# Reading an antibody interface on a LytTR-type domain

The target, an HTH LytTR-type domain-containing protein from Cytophagales: MNQPAAPTSCIHIGGYAHVQPEEILFCRGDSNYTHVYFVKRRKMTVATTLGTLEDRLTAEGFVRVNRSELVNRNHIENYDGHRVTLSNGTMMPISRRRRKDVRQQLESAFGVFQTLPLQYA

The starting antibody Fv: VH: EVQLQESGPGLAKPSQTLSLTCSVTGSSITIGNWNWIRKFPGNKLEYMGYINSDGTTGYNPSLKSQISITRDTSKNHYYLQLNSVTTEDTATYYCARARFFSRSLYVWGTGTTVTVSS VL: DIVLTQSPASLPVSLGQRATISCRASKSVYYRGYNYLHWYQQKPGQPPKPLIYLASRLASGVPARFSGSGSGTDFTLNIHPVEEEDAATYYCQHVSSSSVTFGGGTKLEIK

The two are predicted to dock like this:
């Protein structure tokens, strides 16, 4: 079946800033602002709300894990059903109400050479 | 920056156990998914298996009776053992890190060549 | 097991032209919204380097002249315009719970 079309270029995150999605590690909401954390550069704080960034980044494979954090699925290195660990070692809890949805979005990452999805606690 | 480097004996004899080491810098091997791949003469690639962040392993069924992948977290090394090798195991061996979601092999070591001959 | 068939095995191309490399899978590589099909570039004496993941997404640092397309069983890697540094062997790869396989490779040669 069809894979969603990949966006071909930069995503607008606020002001005049456009970035490639793979530069972003995660976003954290802070009242009326969002902190955008990058793999290789200093974070940016933008007036764009976390919800608006989520709308722009969902097609890029970003996953909302709790009230305040949106993570780049491409930078998740561990997932245990209750939290994700990013490539830089940062751990983030998955809110209770989002656990089923997050699992569904991550299920294709089940173990190679296994007949069932990874067991999550 | 994550870097991987293979090391091994270069030469092995048939029926021996082949032992290779992947030395990892820039990340703990307790984070992520760590793999072995080999490239045969004639340029065919074969996926061999992995060790995951929690120490669990998965092996290509074609190798299951011969292969063992282990690690030493204190040295940040992981290892390949391949039992009862033959000349058909002559290859360049690579270690590599896979992305969690896509399983793309996005960081590779430089490779080490092993020749199995009498 | 999924067999990946790459064509052509050897592809001579002139600088500035388009190179098109095919990868066909014996079964669909689609799983839960994504095609699990990746592309790698390997130059002599070097390890493979990631190019494209999930059929169409560029890996970090890969120039925009590389693109991937396709779905299900038929996939294409395009290089346009071809540059001197693109002379290499290109491999497709599929990953699933039951198999990890590579295509046989396509050697791109600059005329």
């Amino acid at each position: 079946m069809n894979q969603p079309a990949a966006p071909t270029s930069c995503i607008h995150i606020g002001g005049y800033a456009h970035v490639q999605p793979e530069e972003i590690l995660f976003c954290r909401g802070d009242s009326n602002y969002t902190h955008v954390y990058f793999v290789k550069r200093r974070k940016m704080t933008v007036a764009t709300t976390l919800g608006t960034l989520e709308d722009r980044l969902t097609a890029e494979g970003f996953v909302r894990v709790n009230r305040s954090e949106l993570v780049n699925r491409n930078h998740i290195e561990n997932y245990d059903g209750h939290r994700v660990t990013l490539s830089n070692g940062t751990m983030m809890p998955i809110s209770r109400r989002r656990r089923k949805d997050v699992r569904q979005q991550l299920e294709s990452a089940f173990g190679v050479f296994q007949t069932l999805p990874l067991q999550y606690a | 920056e994550v870097q991987l480097q293979e090391s091994g004996p270069g030469l092995a004899k048939p029926s021996q156990t082949l032992s290779l080491t992947c030395s990892v810098t820039g990340s703990s091997i307790t984070i992520g998914n760590w793999n072995w791949i080999r490239k045969f003469p004639g340029n065919k690639l074969e996926y061999m298996g992995y060790i995951n962040s929690d120490g669990t392993t998965g092996y290509n069924p074609s190798l299951k009776s011969q292969i063992s992948i282990t690690r030493d977290t204190s040295k940040n090394h992981y290892y390949l053992q391949l039992n009862s090798v033959t000349t058909e195991d002559t290859a360049t061996y690579y270690c590599a890190r896979a992305r969690f979601f896509s399983r793309s092999l996005y960081v590779w070591g430089t490779g080490t060549t092993v020749t199995v001959s009498s | 097991d999924i067999v990946l068939t790459q064509s052509p095995a050897s592809l001579p191309v002139s600088l500035g032209q388009r190179a098109t490399i095919s990868c066909r899978a014996s079964k669909s590589v689609y799983y839960r919204g994504y095609n699990y099909l990746h592309w790698y570039q390997q130059k002599p004496g070097q390890p493979p380097k990631p190019l494209i993941y999930l059929a169409s997404r560029l890996a970090s640092g890969v120039p925009a002249r590389f693109s991937g397309s396709g779905s299900g069983t038929d996939f294409t890697l395009n290089i346009h315009p071809v540059e001197e540094e693109d002379a290499a062997t290109y491999y497709c790869q599929h990953v699933s719970s039951s198999s990890v396989t590579f295509g046989g490779g396509t050697k791109l040669e600059i005329k």

HC and LC mark the antibody's heavy and light chains, each numbered sequentially. All structures and outcomes here are computed, and nothing has been measured.

The site spans helices, strands and loops. Initially, HC R97 forms a salt bridge with target E77, HC F100 lies against target I76, E77, Y79 and A109, and both chains meet target F113. The starting antibody is our first working design.

## LC Y34R, L54F and S99Y

Would these substitutions disrupt binding?

Result: Yes, severely, the prediction says.

LC Y34 packs against and hydrogen-bonds to target R73, LC S99 grazes target F113, and LC L54 has no steady partner. The variant cannot be placed confidently. Two neighboring arginines might repel, but any of the three changes could be responsible.

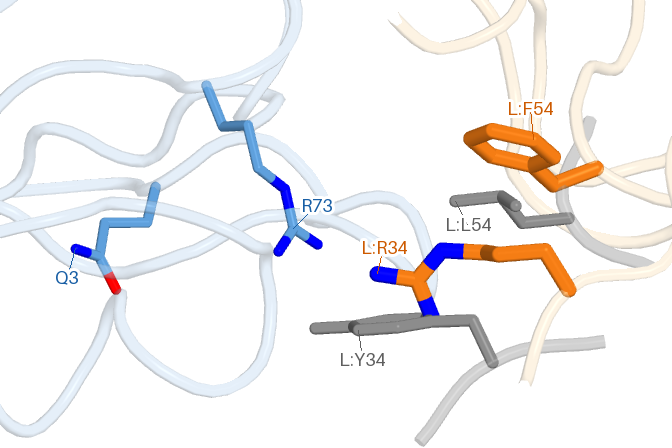
LC Y34R and L54F with target Q3 and R73; old side chains are gray, new ones orange and target residues blue. Only one of the repeated predictions is pictured each time, with dashes for its possible hydrogen bonds; only those that persist from model to model count as bonds in the text.

## HC R99N

What does HC R99N do to affinity?

Result: Nothing meaningful; predicted affinity holds steady.

In CDR-H3, asparagine preserves arginine's hydrogen bond to the backbone of target N74 and adds another to that residue as the pose shifts. Positive charge seems dispensable here. The working design keeps arginine.

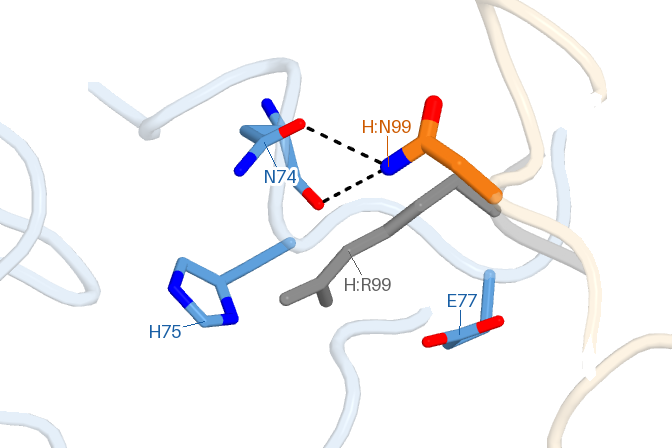
HC R99N with target N74, H75 and E77.

## LC Y34L, Y36H and S97P

Is this variant likely to gain or lose affinity?

Result: It is predicted to gain, and becomes the working design.

The tyrosines give up hydrogen bonds to target R73 and S108, and their replacements only brush S108. LC P97 retains the backbone hydrogen bond with target F113 but no longer packs against F110. The pose shifts, and LC Y31 bonds to the target's S108 backbone. Proline may stiffen CDR-L3, though no single substitution can take the credit.

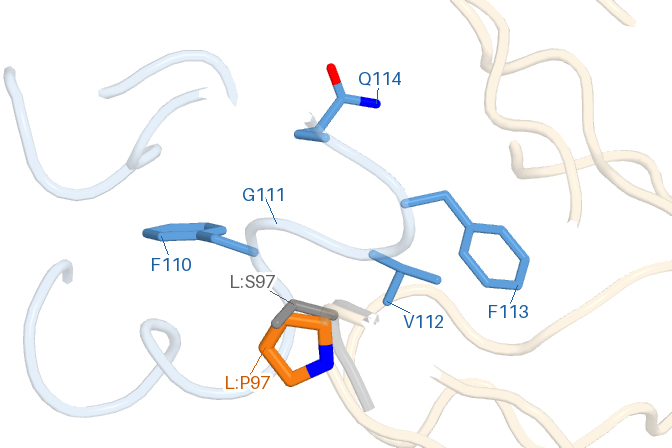
LC S97P with target F110 through Q114.

## HC Y59R, HC R99F and LC S60N

Would this combination disrupt binding?

Result: Yes, predicted binding deteriorates sharply.

No reliable pose emerges. HC Y59 and LC S60 only skim target F113 and E22, respectively, whereas HC R99 hydrogen-bonds to target H75 and the N74 backbone. Phenylalanine's ring cannot supply those bonds, making it a plausible but unproven cause.

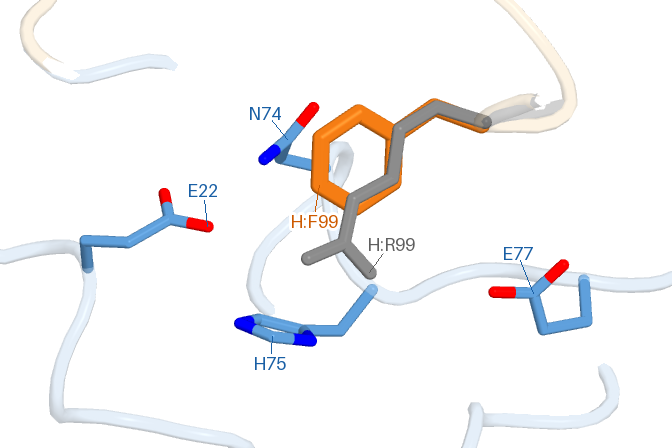
HC R99F, laid onto the earlier pose, with target E22, N74, H75 and E77.

## HC R97H, LC Y53S and LC S60N

What do these substitutions do to affinity?

Result: They lower predicted affinity greatly.

HC H97 makes a hydrogen bond to target E77 where arginine makes a salt bridge. LC S53 loses tyrosine's bonds to target E22 and N74 and its packing on N74, while LC N60 grazes target K40. The pose shifts, and new light-chain packing on target F110 apparently cannot compensate.

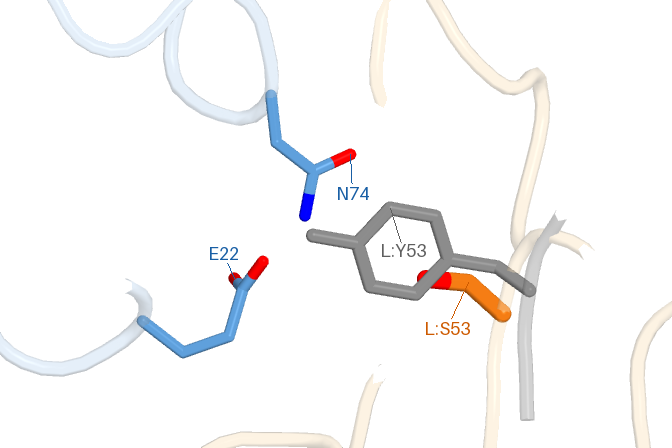
LC Y53S with target E22 and N74.

## HC R99E

Is HC R99E likely to gain or lose affinity?

Result: A large loss is predicted.

This substitution alone leaves no confident pose. Arginine and asparagine can both donate a hydrogen bond to the target's N74 backbone. Glutamate's carboxylate cannot, and it may also be repelled by target E77.

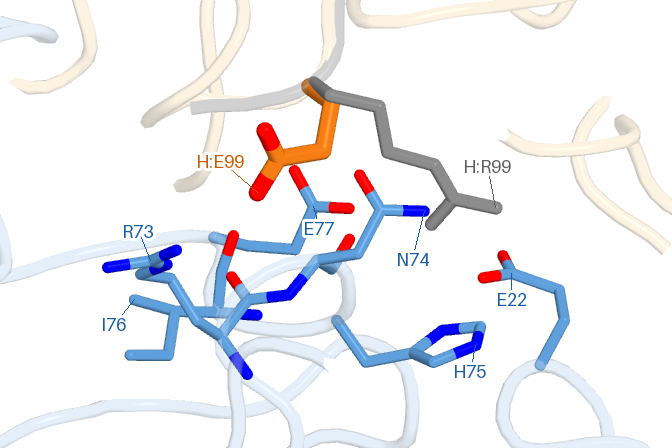
HC R99E, laid onto the earlier pose, with target E22 and R73 through E77.

## HC Y59R

Would HC Y59R by itself disrupt binding?

Result: No, predicted binding looks undisturbed.

Either side chain just brushes target F113, although LC Y31 loses its bond to the target's S108 backbone. The earlier collapse therefore more likely involves HC R99F or LC S60N. The working design is unchanged.

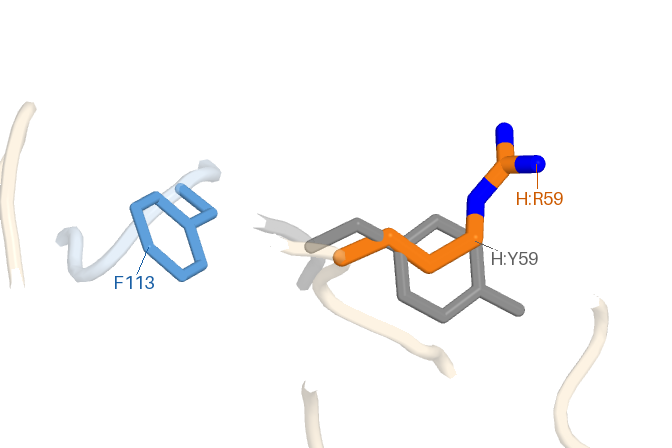
HC Y59R with target F113.

## HC A98T, HC F100S and LC Y31K

What does this trio do to affinity?

Result: Predicted affinity falls steeply.

The variant has no dependable pose. Serine is too small and polar to replace HC F100 against target I76, Y79 and A109, which probably matters. However, LC Y31K also removes a ring from target S108, and HC A98T adds bulk near target E77.

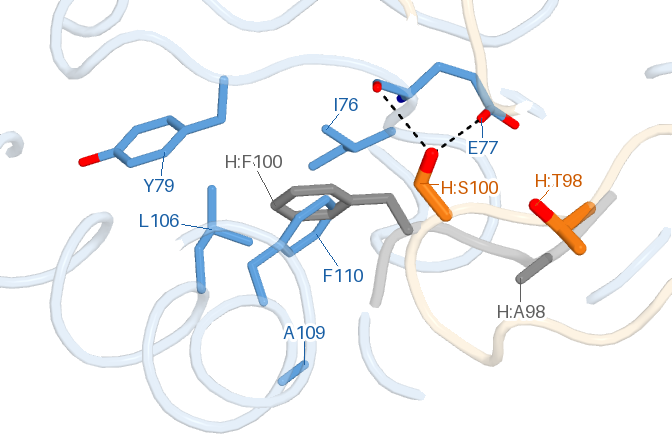
HC F100S and A98T with target I76, E77, Y79, L106, A109 and F110.

## HC Y59F

Is HC Y59F likely to gain or lose affinity?

Result: Likely neither, according to the prediction.

Phenylalanine grazes target F113 just as tyrosine does, so the hydroxyl seems unimportant. LC R57 picks up a bond to the target's E60 backbone without evident benefit. Tyrosine stays.

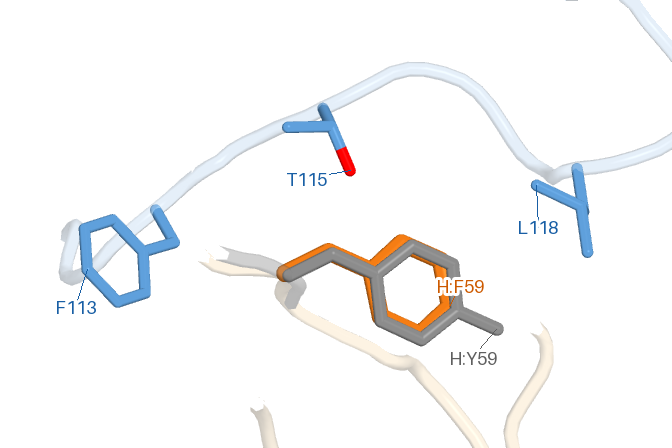
HC Y59F with target F113, T115 and L118.

## HC N52Y

Would HC N52Y disrupt binding?

Result: No, it enhances predicted binding and joins the working design.

Asparagine at this CDR-H2 position has no steady partner. The longer tyrosine hydrogen-bonds to the backbone of target Y79, in a strand. HC G32 also gains a backbone bond with target E77, HC T57 bonds to target Q114, and HC F100 packs against target F110. The extra reach may seat the whole heavy chain more snugly.

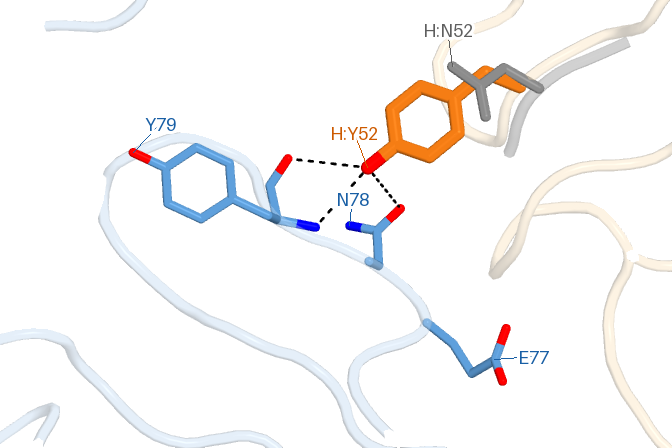
HC N52Y with target E77, N78 and Y79.

## HC T30I, Y52V and S102G

What do these substitutions do to affinity?

Result: They cut predicted affinity drastically.

No confident pose remains. Valine lacks the hydroxyl to bond to target Y79, and glycine removes the hydroxyl of HC S102, which bonds to target N74. HC T30 only skims target N78. Losing two hydrogen bonds together may explain the drop.

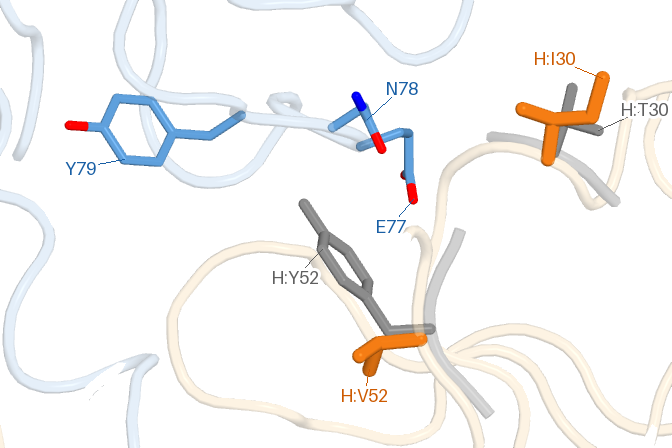
HC Y52V and T30I, laid onto the earlier pose, with target E77, N78 and Y79.

## HC T30S, HC Y52N and LC P97S

Is this variant likely to gain or lose affinity?

Result: It is predicted to lose affinity.

Neither HC S30 nor HC N52 makes steady contact, and the bonds to the target's Y79 and E77 backbones disappear. LC S97 still bonds to target F113, but the shifted pose brings LC R57 near the like-charged target R73. Undoing HC N52Y could be enough to explain the loss.

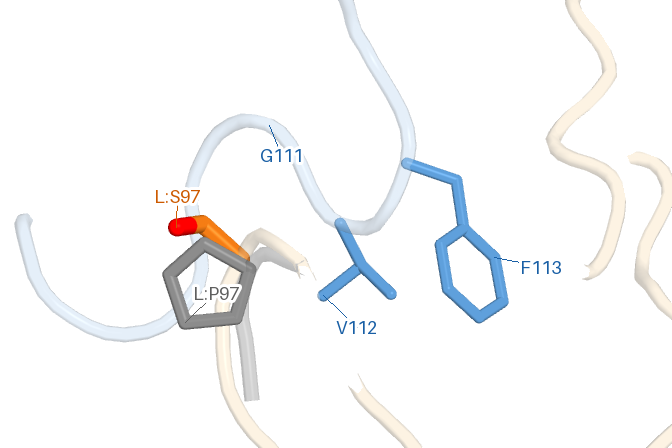
LC P97S with target G111, V112 and F113.

## HC Y52D, HC F101W and LC Y53R

Would this combination disrupt binding?

Result: Yes, a major disruption is predicted.

The pose shifts. HC D52 loses the bond to target Y79 and merely grazes target E107. The bulkier HC W101 stays against target R73 but trades L106 for N74, which LC R53 now hardly reaches. The damage may be shared.

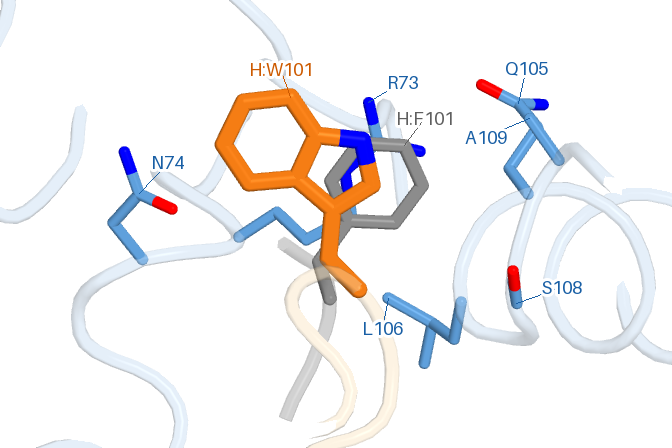
HC F101W with target R73, N74, Q105, L106, S108 and A109.

## HC G58Q, LC Y53S and LC S56A

What do these substitutions do to affinity?

Result: Predicted affinity drops a long way.

HC G58 lies lightly against target V112 through Q114, whereas glutamine brushes only Q114. In the shifted pose, HC Y47 and Y50 lose target F113 and V112, perhaps through crowding. LC S53 also lets go of target N74. LC position 56 has no steady contact either way.

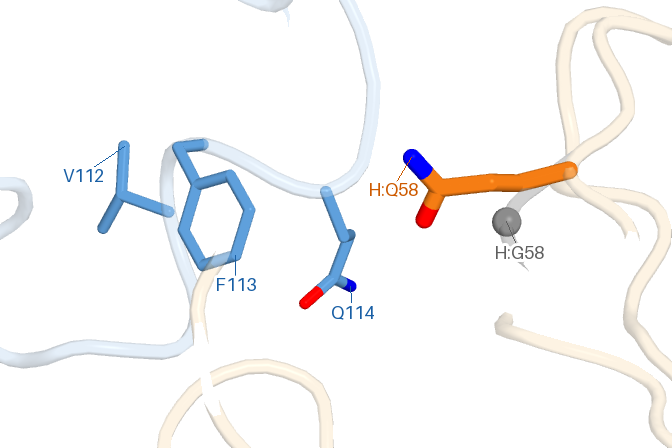
HC G58Q with target V112, F113 and Q114.

## What this target wants

The best design carries HC N52Y with LC Y34L, Y36H and S97P. Its predicted binding is far better than the start's, with moderate confidence in the interface.

Its sequence: VH: EVQLQESGPGLAKPSQTLSLTCSVTGSSITIGNWNWIRKFPGNKLEYMGYIYSDGTTGYNPSLKSQISITRDTSKNHYYLQLNSVTTEDTATYYCARARFFSRSLYVWGTGTTVTVSS VL: DIVLTQSPASLPVSLGQRATISCRASKSVYYRGLNHLHWYQQKPGQPPKPLIYLASRLASGVPARFSGSGSGTDFTLNIHPVEEEDAATYYCQHVSPSSVTFGGGTKLEIK

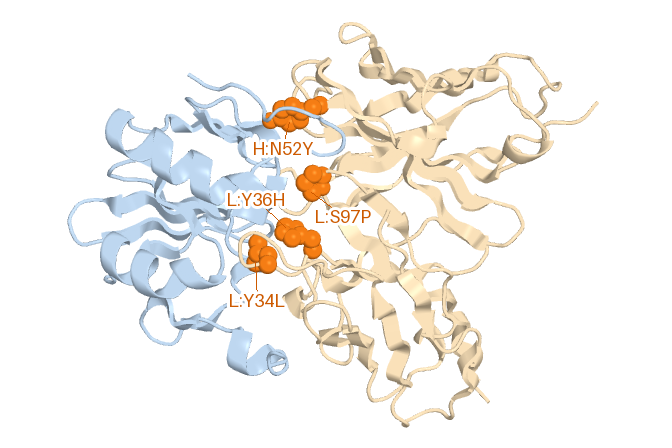
The final complex, with the target pale blue, the antibody pale orange and changed side chains as orange spheres.

The predictions favor tyrosine at HC 52 to reach the target's Y79 backbone, and a hydrogen-bond donor at HC 99 near target N74 and E77. HC 59 tolerates varied side chains.

Evidence from combined substitutions suggests keeping arginine at HC 97 for target E77, phenylalanines at HC 100 and 101 for the hydrophobic surface around target I76 and L106, and LC Y53 and HC S102 for target N74. The three light-chain substitutions are favored as a set, with LC P97 bonding to target F113.

The clearest thing to avoid is glutamate at HC 99. Less certainly, the predictions discourage arginine at LC 34, bulk at HC 58, and removing the rings at HC 100 or LC 53.